# Mutating a nanobody against a Rhodococcus cytidine deaminase

The starting design was a nanobody modelled against a Rhodococcus cytidine deaminase, or possibly one domain of it. How each mutation affected binding was inferred from predicted structures, so both contacts and outcomes were computed, not measured.

Target: MTRPSVAPCRELRAGATSEAGMVNDEDRNRVAGGDATRHPEFELARWAAENMPPEERARATVFTSGEHCPMCSAAHGWVGLGRIVYVSSAAQTAQWLAELGVPPAPVRPIPVQDIAPDVEVEGPIPELEEAIHALHRQFHAGA

Starting design: EVQLVESGGGLVQAGGSLRLSCVASGITFSDFLRAWYRQPPGNERDWVATILMDEEVYADSVKGRFTVSRDNAKNTLYLQMNSLEPEDTATYYCWDLHGLIWGQGTLVTVSS

Folding the sequences together gives this model.
Amino acid sequence: MTRPSVAPCRELRAGATSEAGMVNDEDRNRVAGGDATRHPEFELARWAAENMPPEERARATVFTSGEHCPMCSAAHGWVGLGRIVYVSSAAQTAQWLAELGVPPAPVRPIPVQDIAPDVEVEGPIPELEEAIHALHRQFHAGA
Amino acid sequence: EVQLVESGGGLVQAGGSLRLSCVASGITFSDFLRAWYRQPPGNERDWVATILMDEEVYADSVKGRFTVSRDNAKNTLYLQMNSLEPEDTATYYCWDLHGLIWGQGTLVTVSS
């Protein structure tokens, strides 16, 4: 008996850079592989905790297509990663996925700073909103 | 400082093709998010195409005619434009998320 399919993760991609150089920008969404916790932002936080000294983490900037979910926000805060730049807010992403008929996530779309209040954030980025919205449509069309 | 320089624009007949380039200087292009926009005369900038890592997405008006690509070794983003129409006439700009910056633009004029 095959398991029911899992709805794709809200965040498509995340990458990280620091003033000292690139941190890790190769993480892809791995939720489709059966582990719904494999969000790119969560993977980046775990990687940073294992591979970066605290002062480098604090200087790093995480770039992501969608604002961190509460799990990812908490992980980001605990590991002491720096600034977040996101294109679409958690609320925007939730709205777009609902329009596409994607079942709602079992987790509320809570802003990063409501979970990790000292994290500096920049977003939404209106210039890229249309592009990221289109990527969600493309992803959920079965490509 | 970081700069983006677009090139490859010009005058072309409807049905023709052009290839635009955007070269970054001052930094290496990020693999994360880069995009092409265009501003038709007298109008606002419109999104054209985006590449995120290896995923490409296009505005409906250019799907099947335009292809975005990149060459990271040359620090360059490309836009291949085929089957051009007069409605494609615009100044084309590239944009990079890391610097939140625009290039100076390159003019494409498509005559009927």
């Amino acid at each position: 008996m095959t398991r029911p399919s899992v709805a794709p993760c809200r965040e498509l991609r995340a990458g990280a850079t620091s003033e000292a150089g690139m941190v890790n920008d190769e993480d892809r969404n791995r939720v489709a592989g059966g582990d719904a916790t494999r969000h790119p932002e969560f993977e980046l936080a775990r990687w940073a905790a294992e591979n970066m000294p605290p002062e480098e983490r604090a200087r790093a900037t995480v770039f992501t297509s969608g604002e961190h979910c509460p799990m990812c926000s908490a992980a980001h805060g605990w590991v002491g990663l720096g600034r977040i730049v996101y294109v679409s807010s958690a609320a925007q992403t939730a709205q777009w996925l609902a329009e596409l008929g994607v079942p709602p996530a079992p987790v509320r779309p809570i802003p990063v700073q409501d979970i990790a209040p000292d994290v500096e954030v920049e977003g939404p980025i209106p210039e890229l909103e249309e592009a990221i919205h289109a990527l969600h449509r493309q992803f959920h069309a079965g490509a | 400082e970081v700069q983006l320089v677009e090139s490859g624009g010009g005058l072309v007949q409807a049905g023709g093709s052009l290839r635009l380039s955007c070269v970054a200087s001052g930094i290496t292009f990020s693999d994360f998010l880069r995009a092409w926009y265009r501003q038709p005369p007298g109008n606002e900038r419109d999104w054209v195409a985006t590449i995120l890592m290896d995923e490409e997405v296009y505005a409906d008006s250019v799907k099947g005619r335009f292809t975005v690509s990149r060459d990271n070794a040359k620090n360059t983003l490309y836009l291949q434009m085929n089957s051009l129409e007069p409605e494609d006439t615009a100044t084309y700009y590239c944009w990079d998320l890391h610097g939140l910056i625009w290039g100076q633009g390159t003019l494409v004029t498509v005559s009927s």

Numbering runs sequentially along each chain, without an antibody scheme. The binder's L33, W47, T50, L52, V57 and W95 lay along the target's helical stretch from E127 to L135. Binder Y37 and E56 made hydrogen bonds at either end, to the backbone of target E127 and to target Q138. Binder F32, L97 and H98 gathered around F63 on a target strand, while binder F32 and M53 touched target R13. Binder D54 formed a salt bridge with target R28.

Round 1. M to S at position 53 and L to I at position 100 gave a variant predicted to be neither stronger nor weaker than the starting design. Binder S53 hydrogen-bonded to target R13, where methionine had packed, and I100 only grazed the target, much as leucine had. Neither mutation was kept.

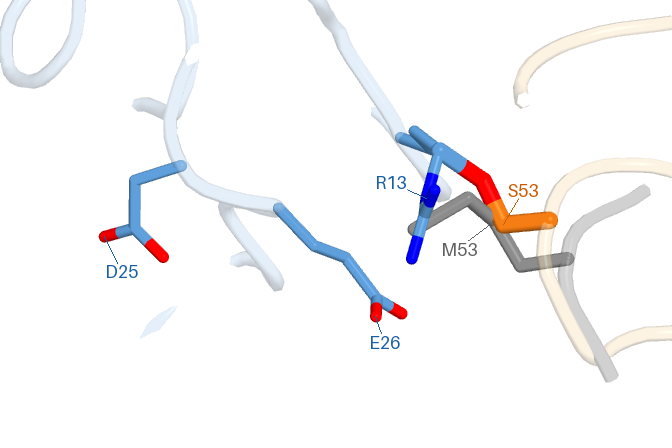
M to S at binder position 53 near target R13, with the old side chain gray, the new one orange and target residues blue. Only one of the repeated predictions is pictured each time, with dashes for its possible hydrogen bonds; a bond that most other predictions lack is treated as absent in the text.

Round 2. Carrying F to H at position 32, V to Y at position 57 and W to N at position 95, the binder formed a far weaker predicted interaction and was dropped. The original side chains had covered the target's F63 patch and helix. The variant could not be placed reliably, so no single mutation could be blamed.

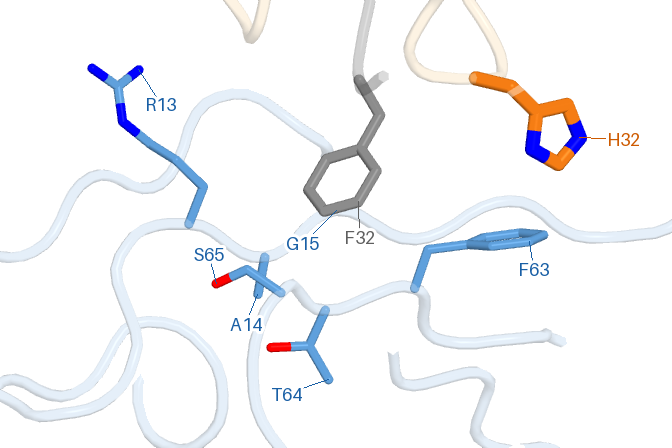
F to H at binder position 32, overlaid on the earlier pose, near target R13, F63 and T64.

Round 3. With M to V at position 53 and E to T at position 56, the variant was expected to bind as well as the working design, which stayed. Binder V53 still leaned on target R13. The hydrogen bond to target Q138 survived, plausibly because it used the binder's backbone. Binder D54 lost its salt bridge at no evident net cost.

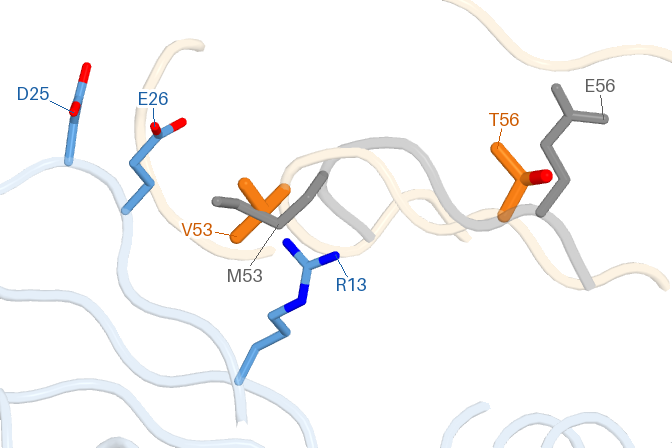
M to V at binder position 53 and E to T at 56, with target R13, D25 and E26.

Round 4. E to N at position 55 with L to R at position 100 made a likely better binder, which became the working design. Both old side chains had only skimmed the target. In a shifted pose, binder N55 hydrogen-bonded to the backbone of target V23, and binder R100 formed a salt bridge with target E122, despite lying near the positive target R83. Either new polar contact could have driven the gain.

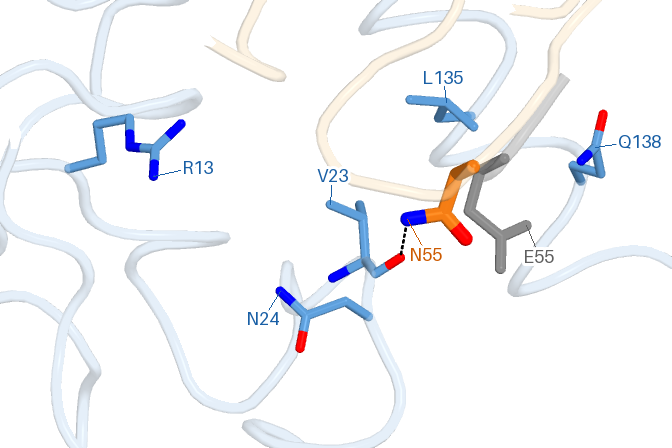
E to N at binder position 55, near target V23, N24, L135 and Q138.

Round 5. T to K at position 28, S to T at position 30 and R to L at position 100 produced a weaker predicted binder, which was set aside. Binder positions 28 and 30 had no stable contact before or after. Leucine could not pair with target E122, so the lost salt bridge was the likeliest cause, though the pose also moved.

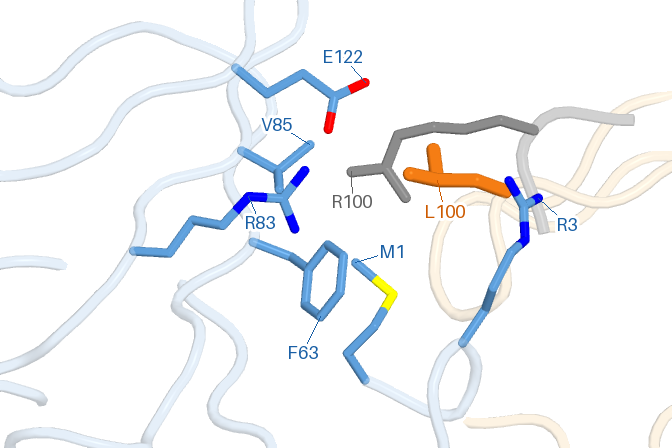
R to L at binder position 100, near target R83 and E122.

Round 6. Carrying F to W at position 32 and L to A at position 97, the binder made a weaker modelled interaction and was not kept. Binder W32 extended its reach to target S65 and V87, but A97 gave up leucine's packing against target F63, I125 and L128. Alanine was probably too short for that hydrophobic patch.

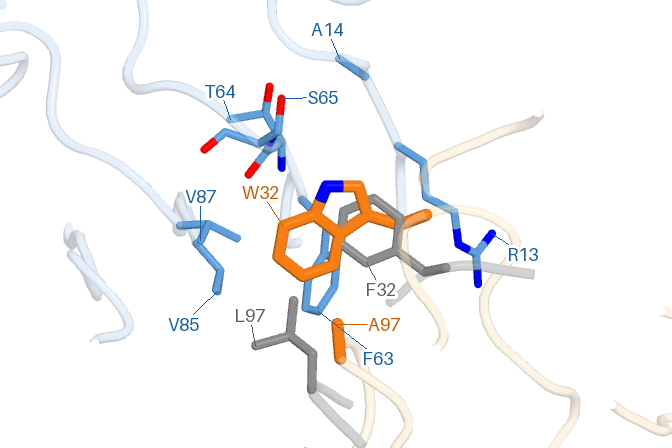
F to W at binder position 32 and L to A at 97, around target R13, F63 and V87.

Round 7. With V to G at position 57 and R to A at position 100, the variant was expected to bind less tightly and was discarded. Glycine gave up valine's packing on target A131, A134 and L135, while alanine lost the salt bridge to target E122. Either loss could have mattered.

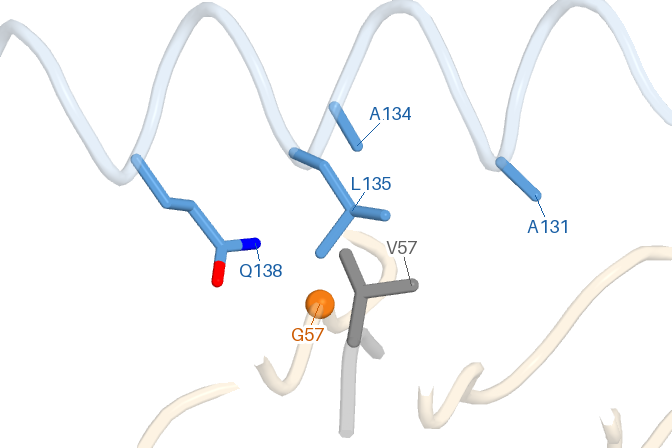
V to G at binder position 57, beside target A131, A134 and L135.

Round 8. F to P at position 32 with L to F at position 97 was likely on par with the working design, which stood. Binder P32 lost contact with the target, but F97 kept leucine's partners and added target V85. In the shifted pose, binder F29 met target E11 and binder H98 met target F63. These gains may have offset the missing ring at position 32.

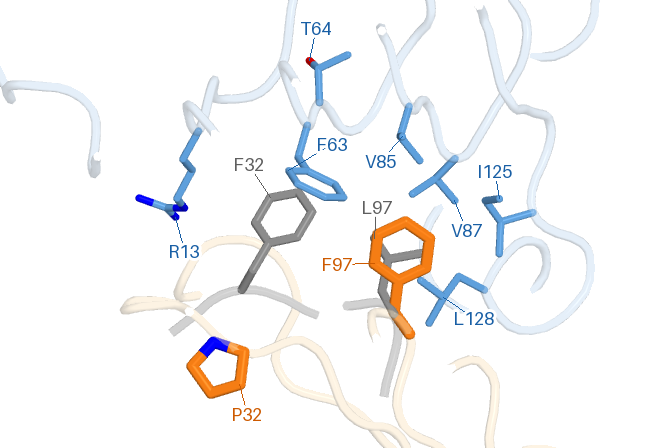
L to F at binder position 97 and F to P at 32, around target F63, V85 and L128.

Round 9. S to T at position 30, L to R at position 52 and N to V at position 55 yielded a weaker predicted binder, which was dropped. As the pose moved, binder R52 left target I132 and L135 for M22, and T30 brushed target E11. Binder V55 packed on target L135, but its position no longer hydrogen-bonded to target V23. That loss, or a charge poorly suited to the hydrophobic helix face, may have been responsible.

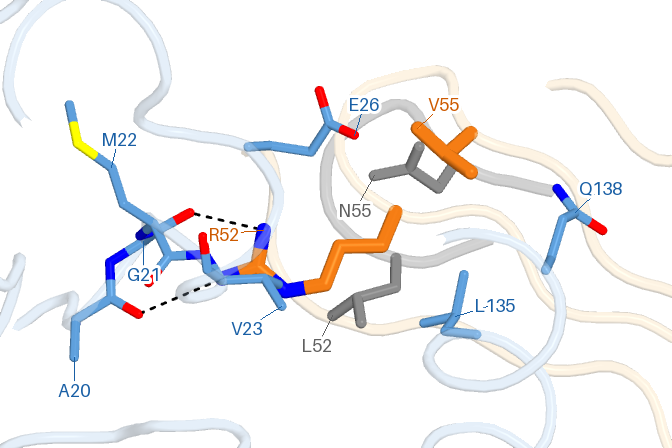
L to R at binder position 52 and N to V at 55, near target M22, V23 and L135.

Round 10. Carrying D to W at position 31, T to N at position 50 and L to I at position 52, the binder matched the working design in predicted strength and was not adopted. Binder W31 gained packing on target R13 and F63, and I52 held the helix. However, binder N50 loosened from target A131 and binder F32 left target F63, so gains and losses may have cancelled.

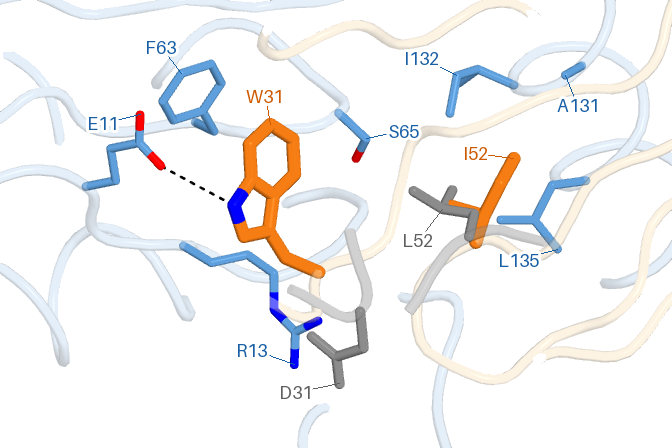
L to I at binder position 52 and D to W at 31, with target R13, F63, I132 and L135.

Round 11. With D to E at position 31, L to I at position 52 and G to T at position 99, the variant was expected to bind more tightly and became the working design. Binder E31 formed a salt bridge with target R13, which the shorter aspartate had only grazed, and binder S30 gained a hydrogen bond to target E11. Binder I52 moved from the helix to target A16, while T99 made no lasting contact. The polar contacts offered a plausible explanation, though no mutation was tested alone.

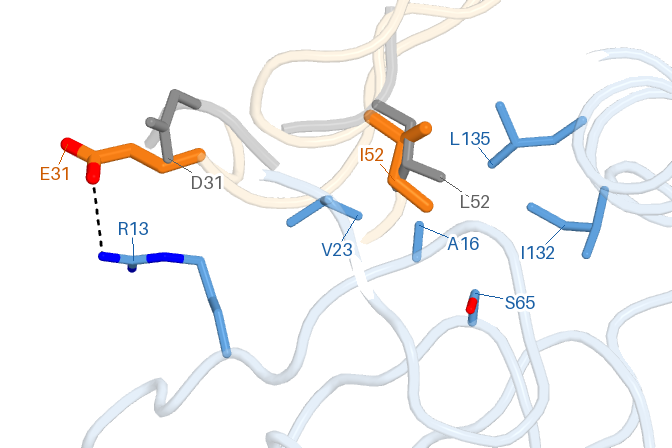
L to I at binder position 52 and D to E at 31, with target R13 and A16.

Round 12. F to S at position 32 with M to V at position 53 was likely on par with the working design and was not kept. Binder S32 left the target's F63 patch, and V53 lost methionine's packing on target R13, G15 and V23. The pose shifted, returning binder I52 and L97 to the helix, which perhaps compensated.

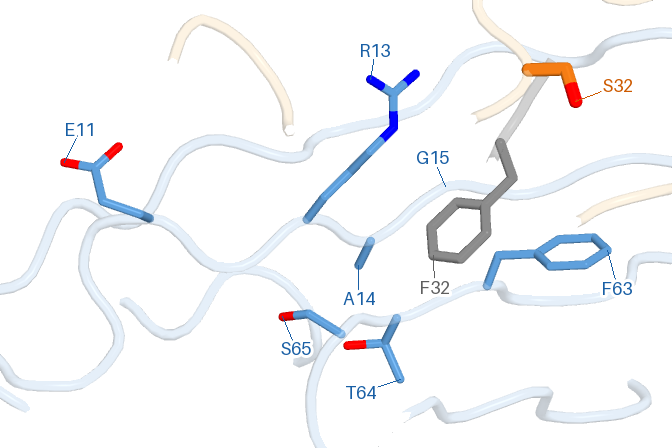
F to S at binder position 32, near target R13, F63, T64 and S65.

Round 13. D to S at position 54 and H to R at position 98 gave a variant predicted to be neither stronger nor weaker, so the working design stayed. Binder D54 had little contact left to lose. Binder R98 formed a salt bridge with target E11, yet the added charge pair brought no net gain.

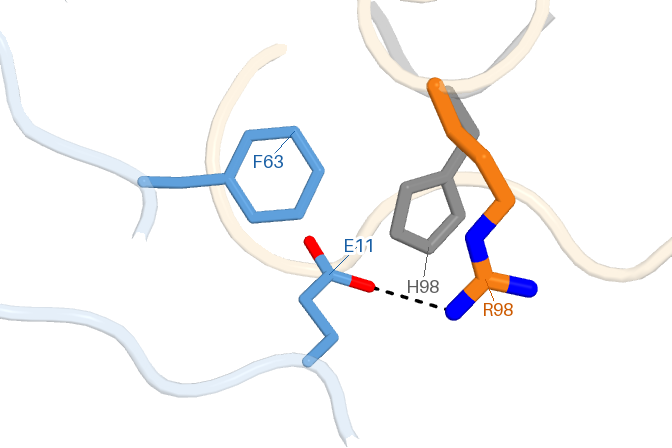
H to R at binder position 98, near target E11 and F63.

Round 14. Carrying S to E at position 30 and I to N at position 52, the binder formed a weaker computed interaction and was set aside. Binder E30 lost serine's hydrogen bond to target E11, possibly through repulsion between the acids. The polar N52 gave up packing on target A16, and binder F32 slipped off target T64 and S65.

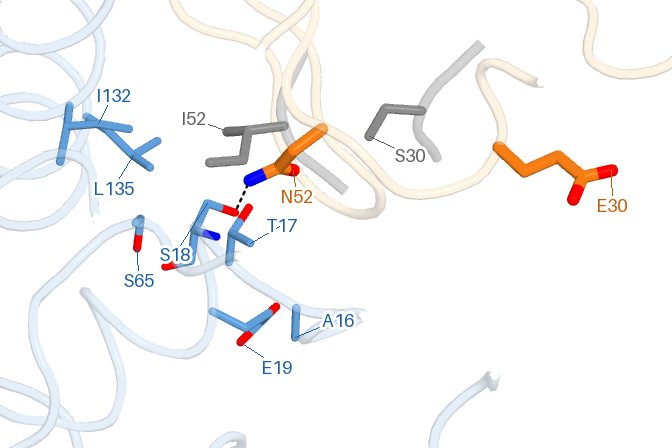
I to N at binder position 52 and S to E at 30, with target A16, E19 and S65.

Round 15. With S to R at position 30, F to Y at position 32 and R to L at position 100, the variant was expected to bind far less tightly and was discarded. The hydrogen bond to target E11 and the salt bridge to target E122 both vanished, and binder Y32 only brushed target R13. Losing these separate holds together probably explained the large drop.

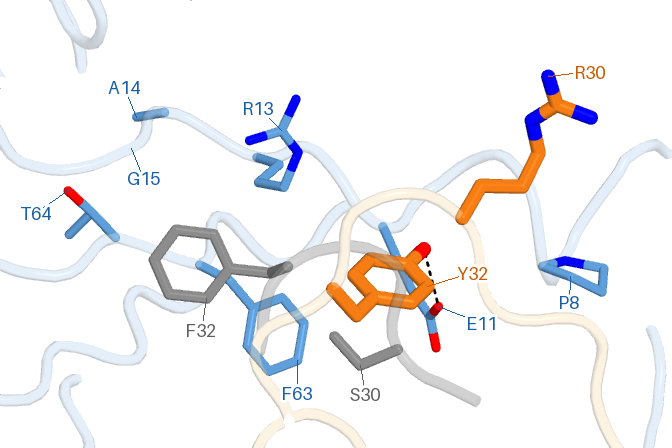
F to Y at binder position 32 and S to R at 30, near target E11, R13 and F63.

Round 16. T to I at position 28 with T to L at position 50 was likely on par with the working design and was not adopted. Binder position 28 remained out of steady contact, and L50 rested on target A131 as threonine had, so the extra hydrophobic bulk found no new partner.

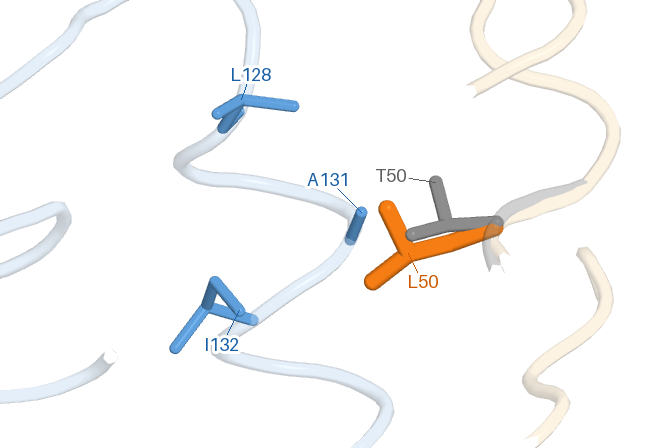
T to L at binder position 50, beside target L128, A131 and I132.

The best design came from round 11 and carried D to E at position 31, L to I at 52, E to N at 55, G to T at 99 and L to R at 100. It was predicted to bind far better than the start, with moderate confidence in the modelled interface.

Final design: EVQLVESGGGLVQAGGSLRLSCVASGITFSEFLRAWYRQPPGNERDWVATIIMDNEVYADSVKGRFTVSRDNAKNTLYLQMNSLEPEDTATYYCWDLHTRIWGQGTLVTVSS

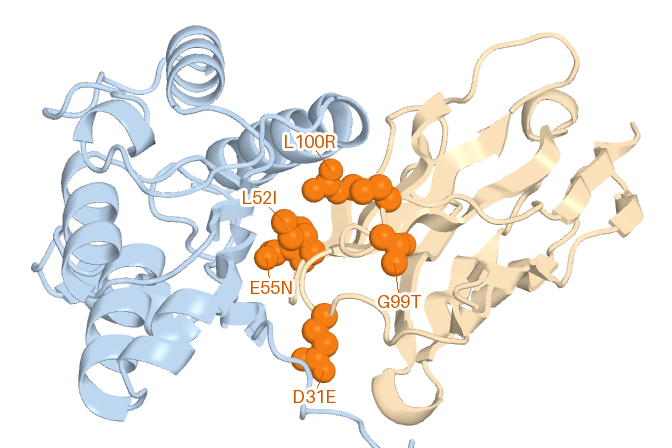
The final complex, with the target pale blue, the binder pale orange and side chains that differ from the start as orange spheres.

Against this target, the predictions favor a hydrophobic core flanked by well-placed charges. Binder L33, W47, V57 and W95 cover the target helix, with Y37 hydrogen-bonding to its backbone, and a large hydrophobic side chain at binder position 97 suits target F63. At the edges, the predictions favor arginine at binder position 100 for target E122, glutamate at 31 for target R13, serine at 30 for target E11 and asparagine at 55 beside target V23. Leucine or isoleucine suits binder position 52.

Binder positions 50, 53, 54, 56 and 98 appear tolerant, and F32 was dispensable in some combinations where the pose shifted. The changes to avoid are removing R100, replacing S30, putting polar or charged residues at 52, and shrinking 57 or 97, with the caveat that each was seen only alongside other mutations.